Student: How can a binder hold a surface that mixes charged side chains with exposed nonpolar patches? The target is a bacterial transcriptional repressor, and the starting design is a 74-residue minibinder.

Target: MSAHQTKQRKAITEAIQNAQGPLRPTEIQLIACQNVPRLGIATVYRTINMLLESGEIQAVPIAANDVRYEPTGRGHHHHFLCHSCNKVYDMHGCSGHMSKMIPDGFEMDDHEILIHGKCAACKKAKK

Starting binder: DFEDILEDLLDMLKFFPEMRQMQRKMLRKASKKGGGKGGRKKRLKLRAMFMQQYKDMRKQMKKLLKKLRKALKQ

In silico complex, binder last:
Amino acid sequence: MSAHQTKQRKAITEAIQNAQGPLRPTEIQLIACQNVPRLGIATVYRTINMLLESGEIQAVPIAANDVRYEPTGRGHHHHFLCHSCNKVYDMHGCSGHMSKMIPDGFEMDDHEILIHGKCAACKKAKK
Amino acid sequence: DFEDILEDLLDMLKFFPEMRQMQRKMLRKASKKGGGKGGRKKRLKLRAMFMQQYKDMRKQMKKLLKKLRKALKQ
């Protein structure tokens, strides 16, 4: 891997690691371009695929046509989607009361929580 | 710039077979971990991920082709 490719990978990795939640590839591109000019979207996806294969990041499907990326190893957590800016934020903690929501005699295998709303920044901007 | 548009197009054309090779590799790995519910969920995530990559690349290629046509008309 060349010195240029190493700089590209570092910028993309840092964008993902420093984010407040899982990022779209175009968001990763925008952030990484601050440190690596003229970073193409194909390069972003190449790097995403390498990081997925190495296990450093994981995919977060928000919807069928909307996949975001976050670091691995952060444990069980959930997500908040802001309708105004389309950013996804990490939600820390879990209620622990999911079993009470299941009908009697039903068995829960897994759960995922995605809350839709307006983030603090967007709420403040529209006052 | 015409040269930048061509470089981007060539890079995207190079990426498509790379993406397919990676997709095959990752799906093969997900199948080897077993056919349980966790394995099926992982395979679904991978398919959604690569479908998104394909769609994004097609969209960007269409944008570059539009730019190229505009540059050639000058």

Tutor: It has to pair the charges while covering the patches. The binder's first helix lies along target Arg38, Ala42, Tyr45, Arg46 and Glu53. Its second reaches from Ile41 and Tyr45 across Pro61 and Val67 to an acidic loop bearing Asp109, Asp110 and Glu112. All structures here, and all verdicts on whether binding rises, falls or holds, are computed rather than measured.

Student: Could the binder mutations D8E and F50K boost binding?

Tutor: Yes, the prediction is stronger binding. Binder Asp8 forms a salt bridge with target Arg38, whereas Glu8 only grazes Gly40. Binder Phe50 hardly reaches target Asn49, and Lys50 has no lasting partner. Elsewhere, binder Ala48, Met49 and Met51 gain packing on target Ala64, Val67 and Asn65, respectively, while a few other contacts lapse. That may help, but the mutated residues' own contacts don't explain the gain. This mutant becomes the parent sequence.

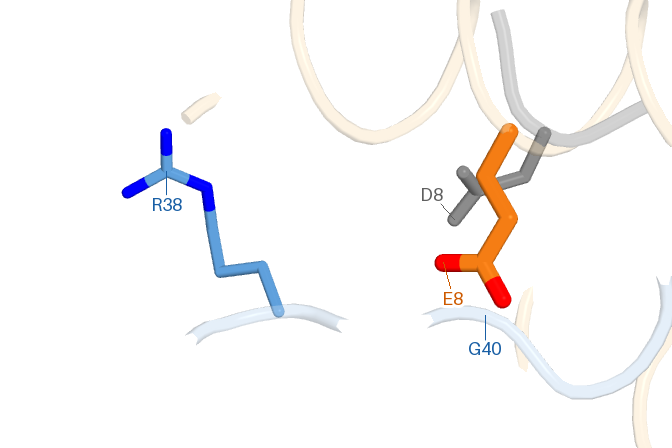
D8E near target Arg38 and Gly40, with the old side chain gray, the new one orange and target residues blue. Each close-up shows one of several predicted models, with close polar atoms joined by dashes; the discussion ignores those that don't recur across predictions.

Student: Do F15D and Q52Y reduce affinity?

Tutor: Yes, predicted affinity falls sharply, and no reliable bound structure emerges. In the parent, binder Phe15 rests on target Ala42, Tyr45 and Arg46. Binder Gln52 packs against target Pro25 and Val67 and hydrogen-bonds to the Val67 backbone. Aspartate lacks the ring's nonpolar face and tyrosine lacks the amide, so either mutation could be responsible.

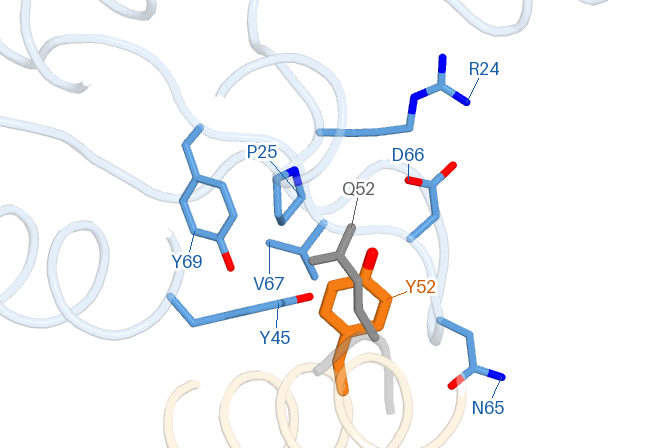
Q52Y with target Pro25, Tyr45, Val67 and nearby residues.

Student: How do M12H, M22F, Q52R and D56N change binding?

Tutor: They are predicted to erode it severely, leaving the binder's placement uncertain. In the parent, binder Met12 brushes target Ala42, Met22 packs on Asn49, and Asp56 both packs on and hydrogen-bonds to Tyr45. Asparagine removes the charge from that bond, while arginine may fit poorly where Gln52 meets the target backbone. The four effects can't be separated.

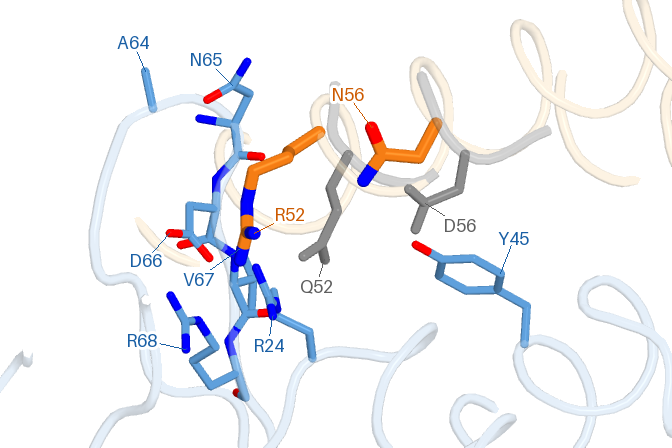
Q52R and D56N laid onto the parent's pose, near target Tyr45, Asn65 and Val67.

Student: Is the binder worse than the parent sequence after F15V and Q60H?

Tutor: Yes, it is expected to bind far worse. Binder Val15 still touches target Ala42 and Arg46 but loses Tyr45, while His60 packs on Ile41 as Gln60 does. A backbone hydrogen bond between binder Asp11 and target Arg46 also disappears. Valine is probably too small to cover the patch that phenylalanine spans.

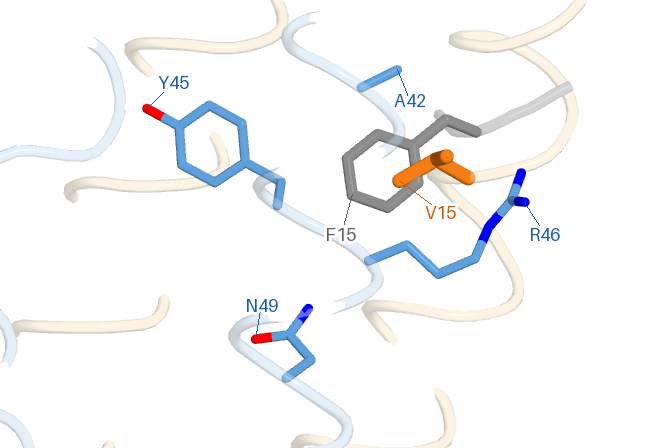
F15V with target Ala42, Tyr45, Arg46 and Asn49.

Student: Might the mutant with E8L, A48M, M49D and D56S bind more poorly?

Tutor: Yes, much poorer binding is expected, with no dependable model of the complex. Binder Glu8 has little contact to lose, but the parent's Ala48 sits against target Ala64, and Met49 against Ala59 and Val67. Aspartate would put a charge on that nonpolar surface, and serine at 56 may not reach target Tyr45.

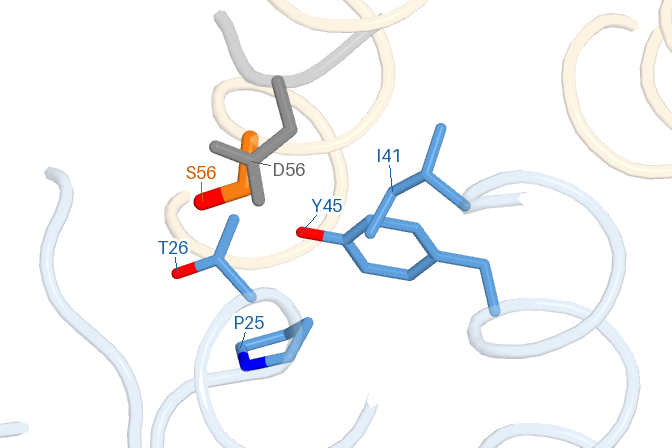
D56S laid onto the parent's pose, with target Pro25, Thr26, Ile41 and Tyr45.

Student: Could K14P and K45L strengthen binding?

Tutor: No, the prediction is weaker binding. Binder Leu45 keeps the lysine's packing on target Ala59 and Pro61 and adds Val67. Binder Pro14 loses only a faint touch on target Arg46, but proline has no backbone NH and tends to disrupt helices. That could outweigh the added packing, though leucine isn't cleared of blame.

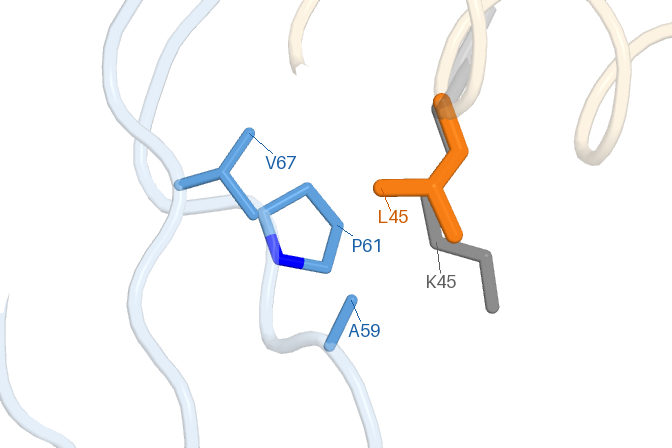
K45L with target Ala59, Pro61 and Val67.

Student: Do K25N and K41Y lower affinity?

Tutor: Yes, modelled affinity decreases. Binder Lys25 forms a salt bridge with target Glu53, and Asn25 has no regular contact. Binder Lys41 bridges to target Asp110 and Glu112, while Tyr41 keeps just a hydrogen bond to Glu112. Both acidic spots lose a positive partner, which plausibly explains the decline.

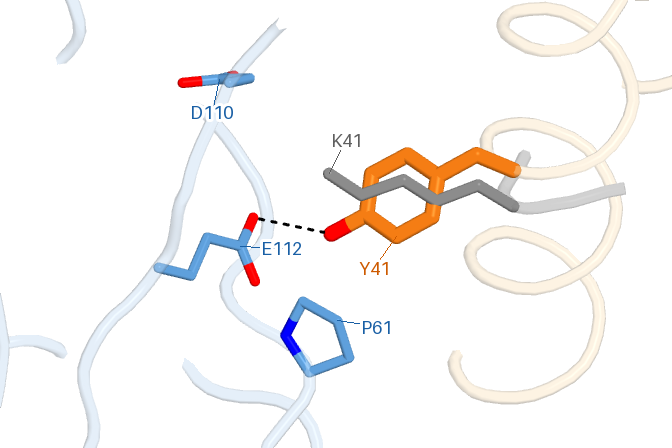
K41Y with target Pro61, Asp110 and Glu112.

Student: What do F15K, K25H, Q52I and Q53Y do to binding?

Tutor: They erode it badly in the prediction, and the binder finds no convincing position. Lysine at 15 would place a positive charge beside target Arg46, histidine at 25 is a poorer partner for Glu53, and isoleucine at 52 has no side-chain hydrogen bond to offer Val67. Tyrosine would also add bulk where binder Gln53 meets target Tyr45. Any of these could contribute.

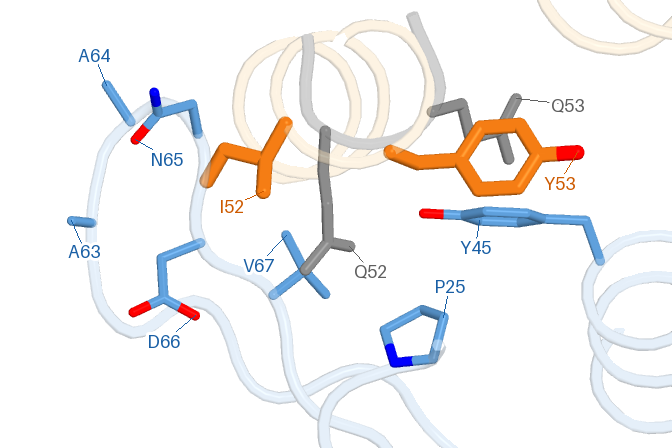
Q52I and Q53Y laid onto the parent's pose, near target Pro25, Tyr45 and Val67.

Student: Is the mutant with E18A and M22K a worse binder than the parent?

Tutor: Yes, it is predicted to bind worse. Binder Ala18 gives up the glutamate's salt bridge with target Arg46, and binder Asp11 loses its backbone hydrogen bond there. Binder Lys22 trades packing on target Asn49 for a salt bridge with Glu53, but binder Lys25 loses its own. The new bridge seems merely to replace an old one.

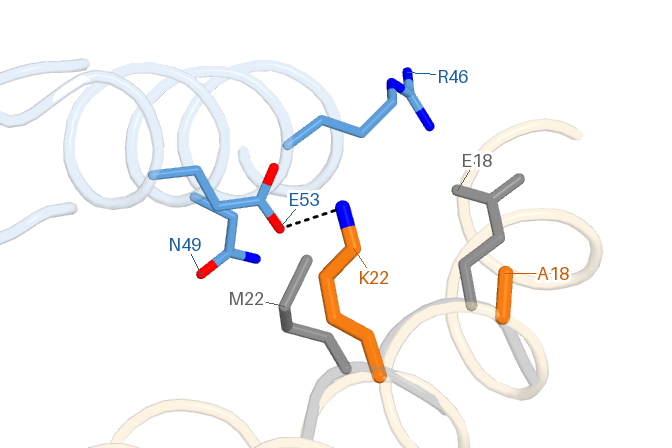
M22K and E18A with target Arg46, Asn49 and Glu53.

Student: Might E8K with Q60Y bind less well?

Tutor: Yes, poorer binding is expected. Binder Lys8 loses the light touch on target Gly40, and Tyr60 still packs on Ile41. Binder Gln53 regains a hydrogen bond to target Asn49, while Asp11 loses its backbone bond with Arg46. Reversing a charge near the target's arginines may be costly, but the contacts leave the cause open.

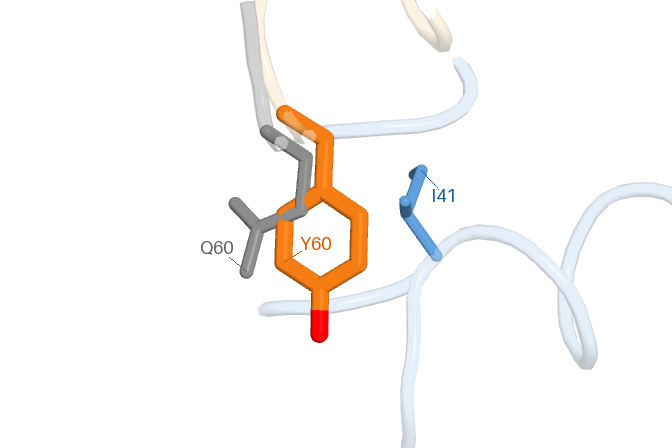
Q60Y with target Ile41.

Student: Could K14W and M22K improve binding?

Tutor: No, they are predicted to reduce it greatly. Neither binder Trp14 nor Lys22 holds a target contact, so the touch on target Arg46 and the packing on Asn49 go unreplaced. The Asp11 backbone bond and the Lys25 salt bridge vanish too. Both mutants carrying Lys22 lose that bridge, suggesting that this lysine disturbs its neighbor on the helix.

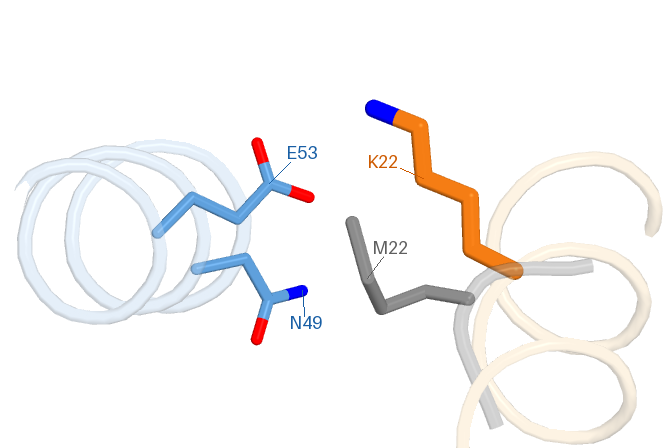
M22K with target Asn49 and Glu53.

Student: Do F15H, M22L, R47M and D56E reduce affinity?

Tutor: Yes, computed affinity drops steeply, without a trustworthy bound arrangement. Leucine is a mild substitute for binder Met22, and Arg47 only skims target Ala64. The likelier causes flank target Tyr45: histidine is smaller and more polar than Phe15, and glutamate keeps the charge of Asp56 but changes its reach.

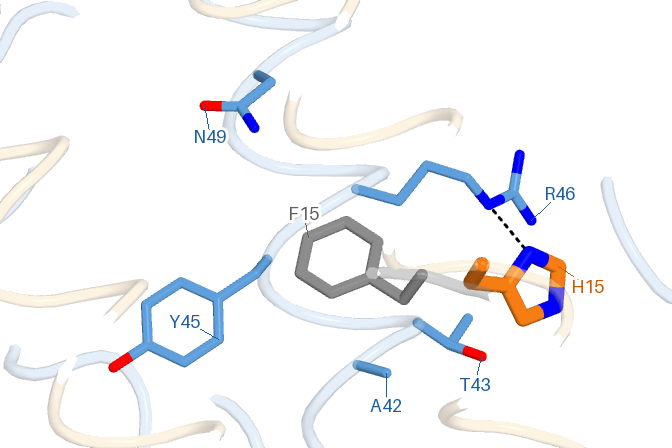
F15H with target Ala42, Thr43, Tyr45, Arg46 and Asn49.

Student: How is binding affected by E8L, K14M, M49F and D56A?

Tutor: It is predicted to suffer heavily, and the complex can't be modelled with confidence. Binder positions 8 and 14 are marginal contacts in the parent. Alanine at 56, however, cannot hydrogen-bond to target Tyr45, and a rigid ring at 49 may fit Ala59 and Val67 less well than flexible methionine.

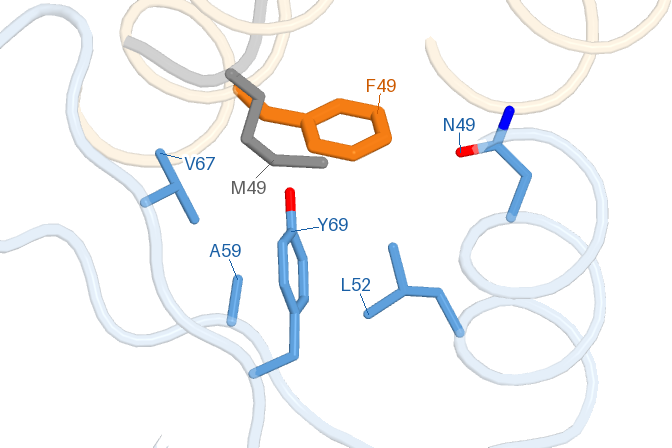
M49F with target Asn49, Leu52, Ala59, Val67 and Tyr69.

Student: Do F15Y, M22I, A48I and Q52S make a worse binder than the parent?

Tutor: Yes, the prediction is worse binding. Binder Tyr15 keeps target Arg46 but loses Ala42 and Tyr45. Binder Ser52 packs on target Asn65 and Val67, without the Pro25 contact or the backbone hydrogen bond. Binder Ile22 adds packing on target Glu53, and Ile48 meets Pro61 instead of Ala64, apparently without making up for those losses.

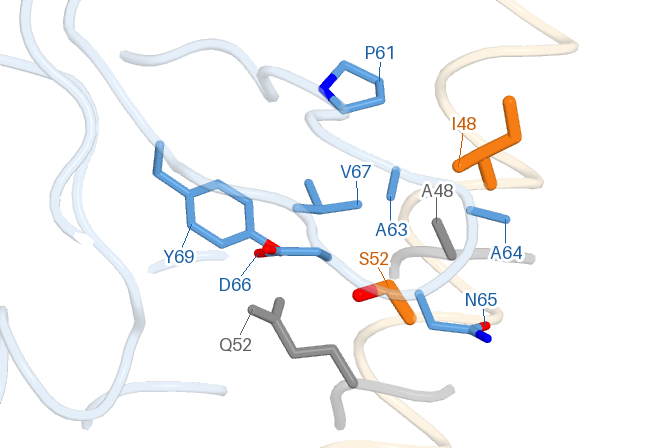
Q52S and A48I near target Pro61, Ala64, Asn65 and Val67.

Student: Might the mutant with M22T, K37Y, Q53M and Q60F bind more poorly?

Tutor: No, it is expected to bind better. Binder Lys37 has no stable contact in the parent, whereas Tyr37 packs on target Asp109 and Asp110 and hydrogen-bonds to Asp110. Binder Thr22, Met53 and Phe60 keep their predecessors' partners, target Asn49, Tyr45 and Ile41, and the last two offer more nonpolar surface. Both the new loop contact and that packing may help, but no mutation can be credited alone. This is the new parent sequence.

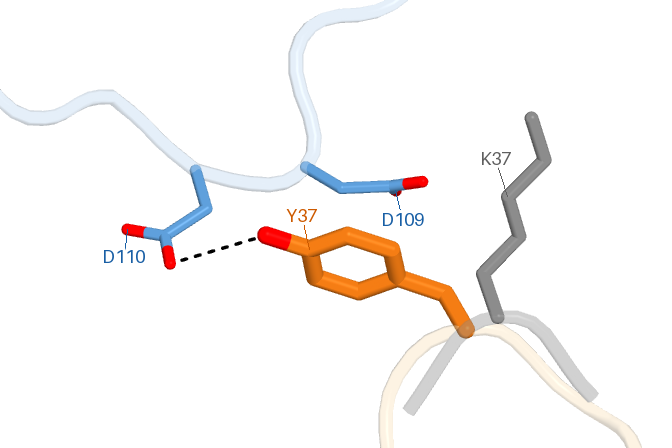
K37Y with target Asp109 and Asp110.

Student: Could E18M, M26G, M49I and D56Q boost binding?

Tutor: No, predicted binding is much weaker, and the binder shifts on the target. Binder Met18 packs on target Arg46 without a salt bridge, Gly26 loses a slight touch on Asn49 and may loosen the helix, and Ile49 swaps Val67 for Ala59. Binder Gln56 still packs on target Tyr45 but hydrogen-bonds to the Asn65 backbone instead. New contacts near target Ala42 apparently don't compensate.

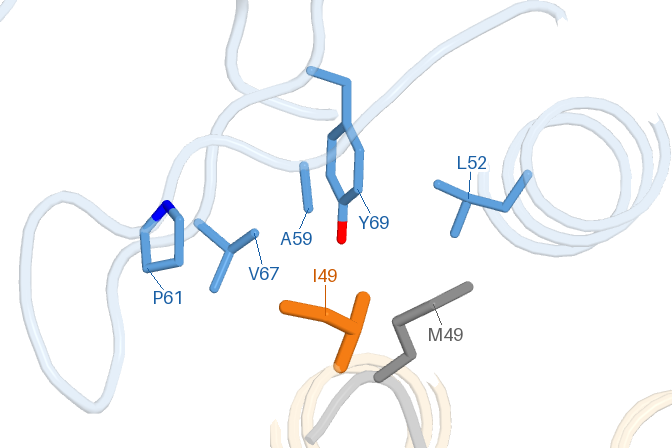
M49I near target Ala59, Val67 and Tyr69, with the parent laid onto the new pose.

Student: Do A48I and M49T weaken affinity?

Tutor: Yes, predicted affinity decreases. Binder Ala48 packs on target Ala64, while Ile48 only grazes Ala64 and Val67. Binder Thr49 meets target Ala59 and Tyr69 in place of Val67. Nearby, binder Met51 loses target Asn65, and Gln52 loses Pro25. Two beta-branched side chains may seat this stretch of helix less well.

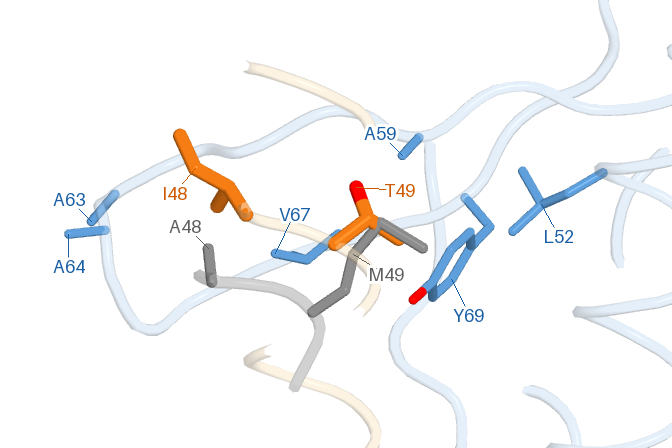
M49T and A48I near target Ala59, Ala64, Val67 and Tyr69.

Student: Which design comes out best overall?

Tutor: The one carrying D8E, F50K, M22T, K37Y, Q53M and Q60F. It is predicted to bind better than the starting design, with a confidently modelled interface.

Final binder: DFEDILEELLDMLKFFPEMRQTQRKMLRKASKKGGGYGGRKKRLKLRAMKMQMYKDMRKFMKKLLKKLRKALKQ

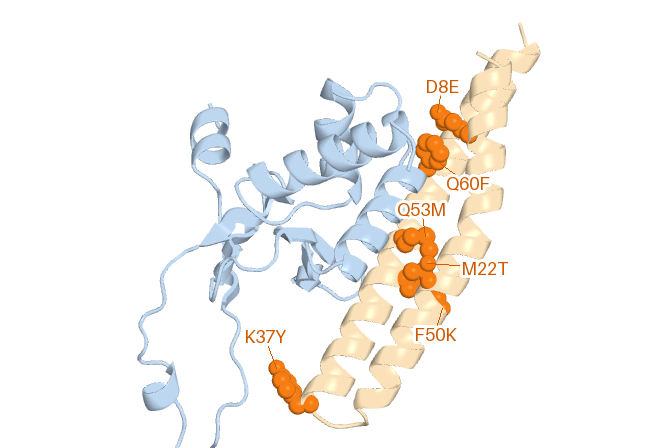
The final complex, with the target pale blue, the binder pale orange and side chains that differ from the start as orange spheres.

Student: What does this target want from a binder?

Tutor: The predictions favor a close fit around target Tyr45, with binder Phe15 supplying a nonpolar ring and Asp56 a short, charged hydrogen-bond acceptor. Binder Met53, Met57 and Phe60 extend the cover over target Tyr45 and Ile41. Along target Ala64 and Val67, they favor small Ala48, flexible Met49 and the backbone-binding amide of Gln52.

Around that core, they favor complementary charges: binder Asp4 for target Arg38, Asp11 and Glu18 for Arg46, Lys25 for Glu53, and Lys41 for Asp110 and Glu112, with Tyr37 lying against the same acidic loop.

They disfavor replacing binder Phe15, Met49, Gln52 or Asp56, removing the salt bridges at 18, 25 and 41, placing lysine at 22, and putting proline or glycine within the first helix. Since every mutant combines mutations, these preferences are inferred from patterns rather than established one residue at a time.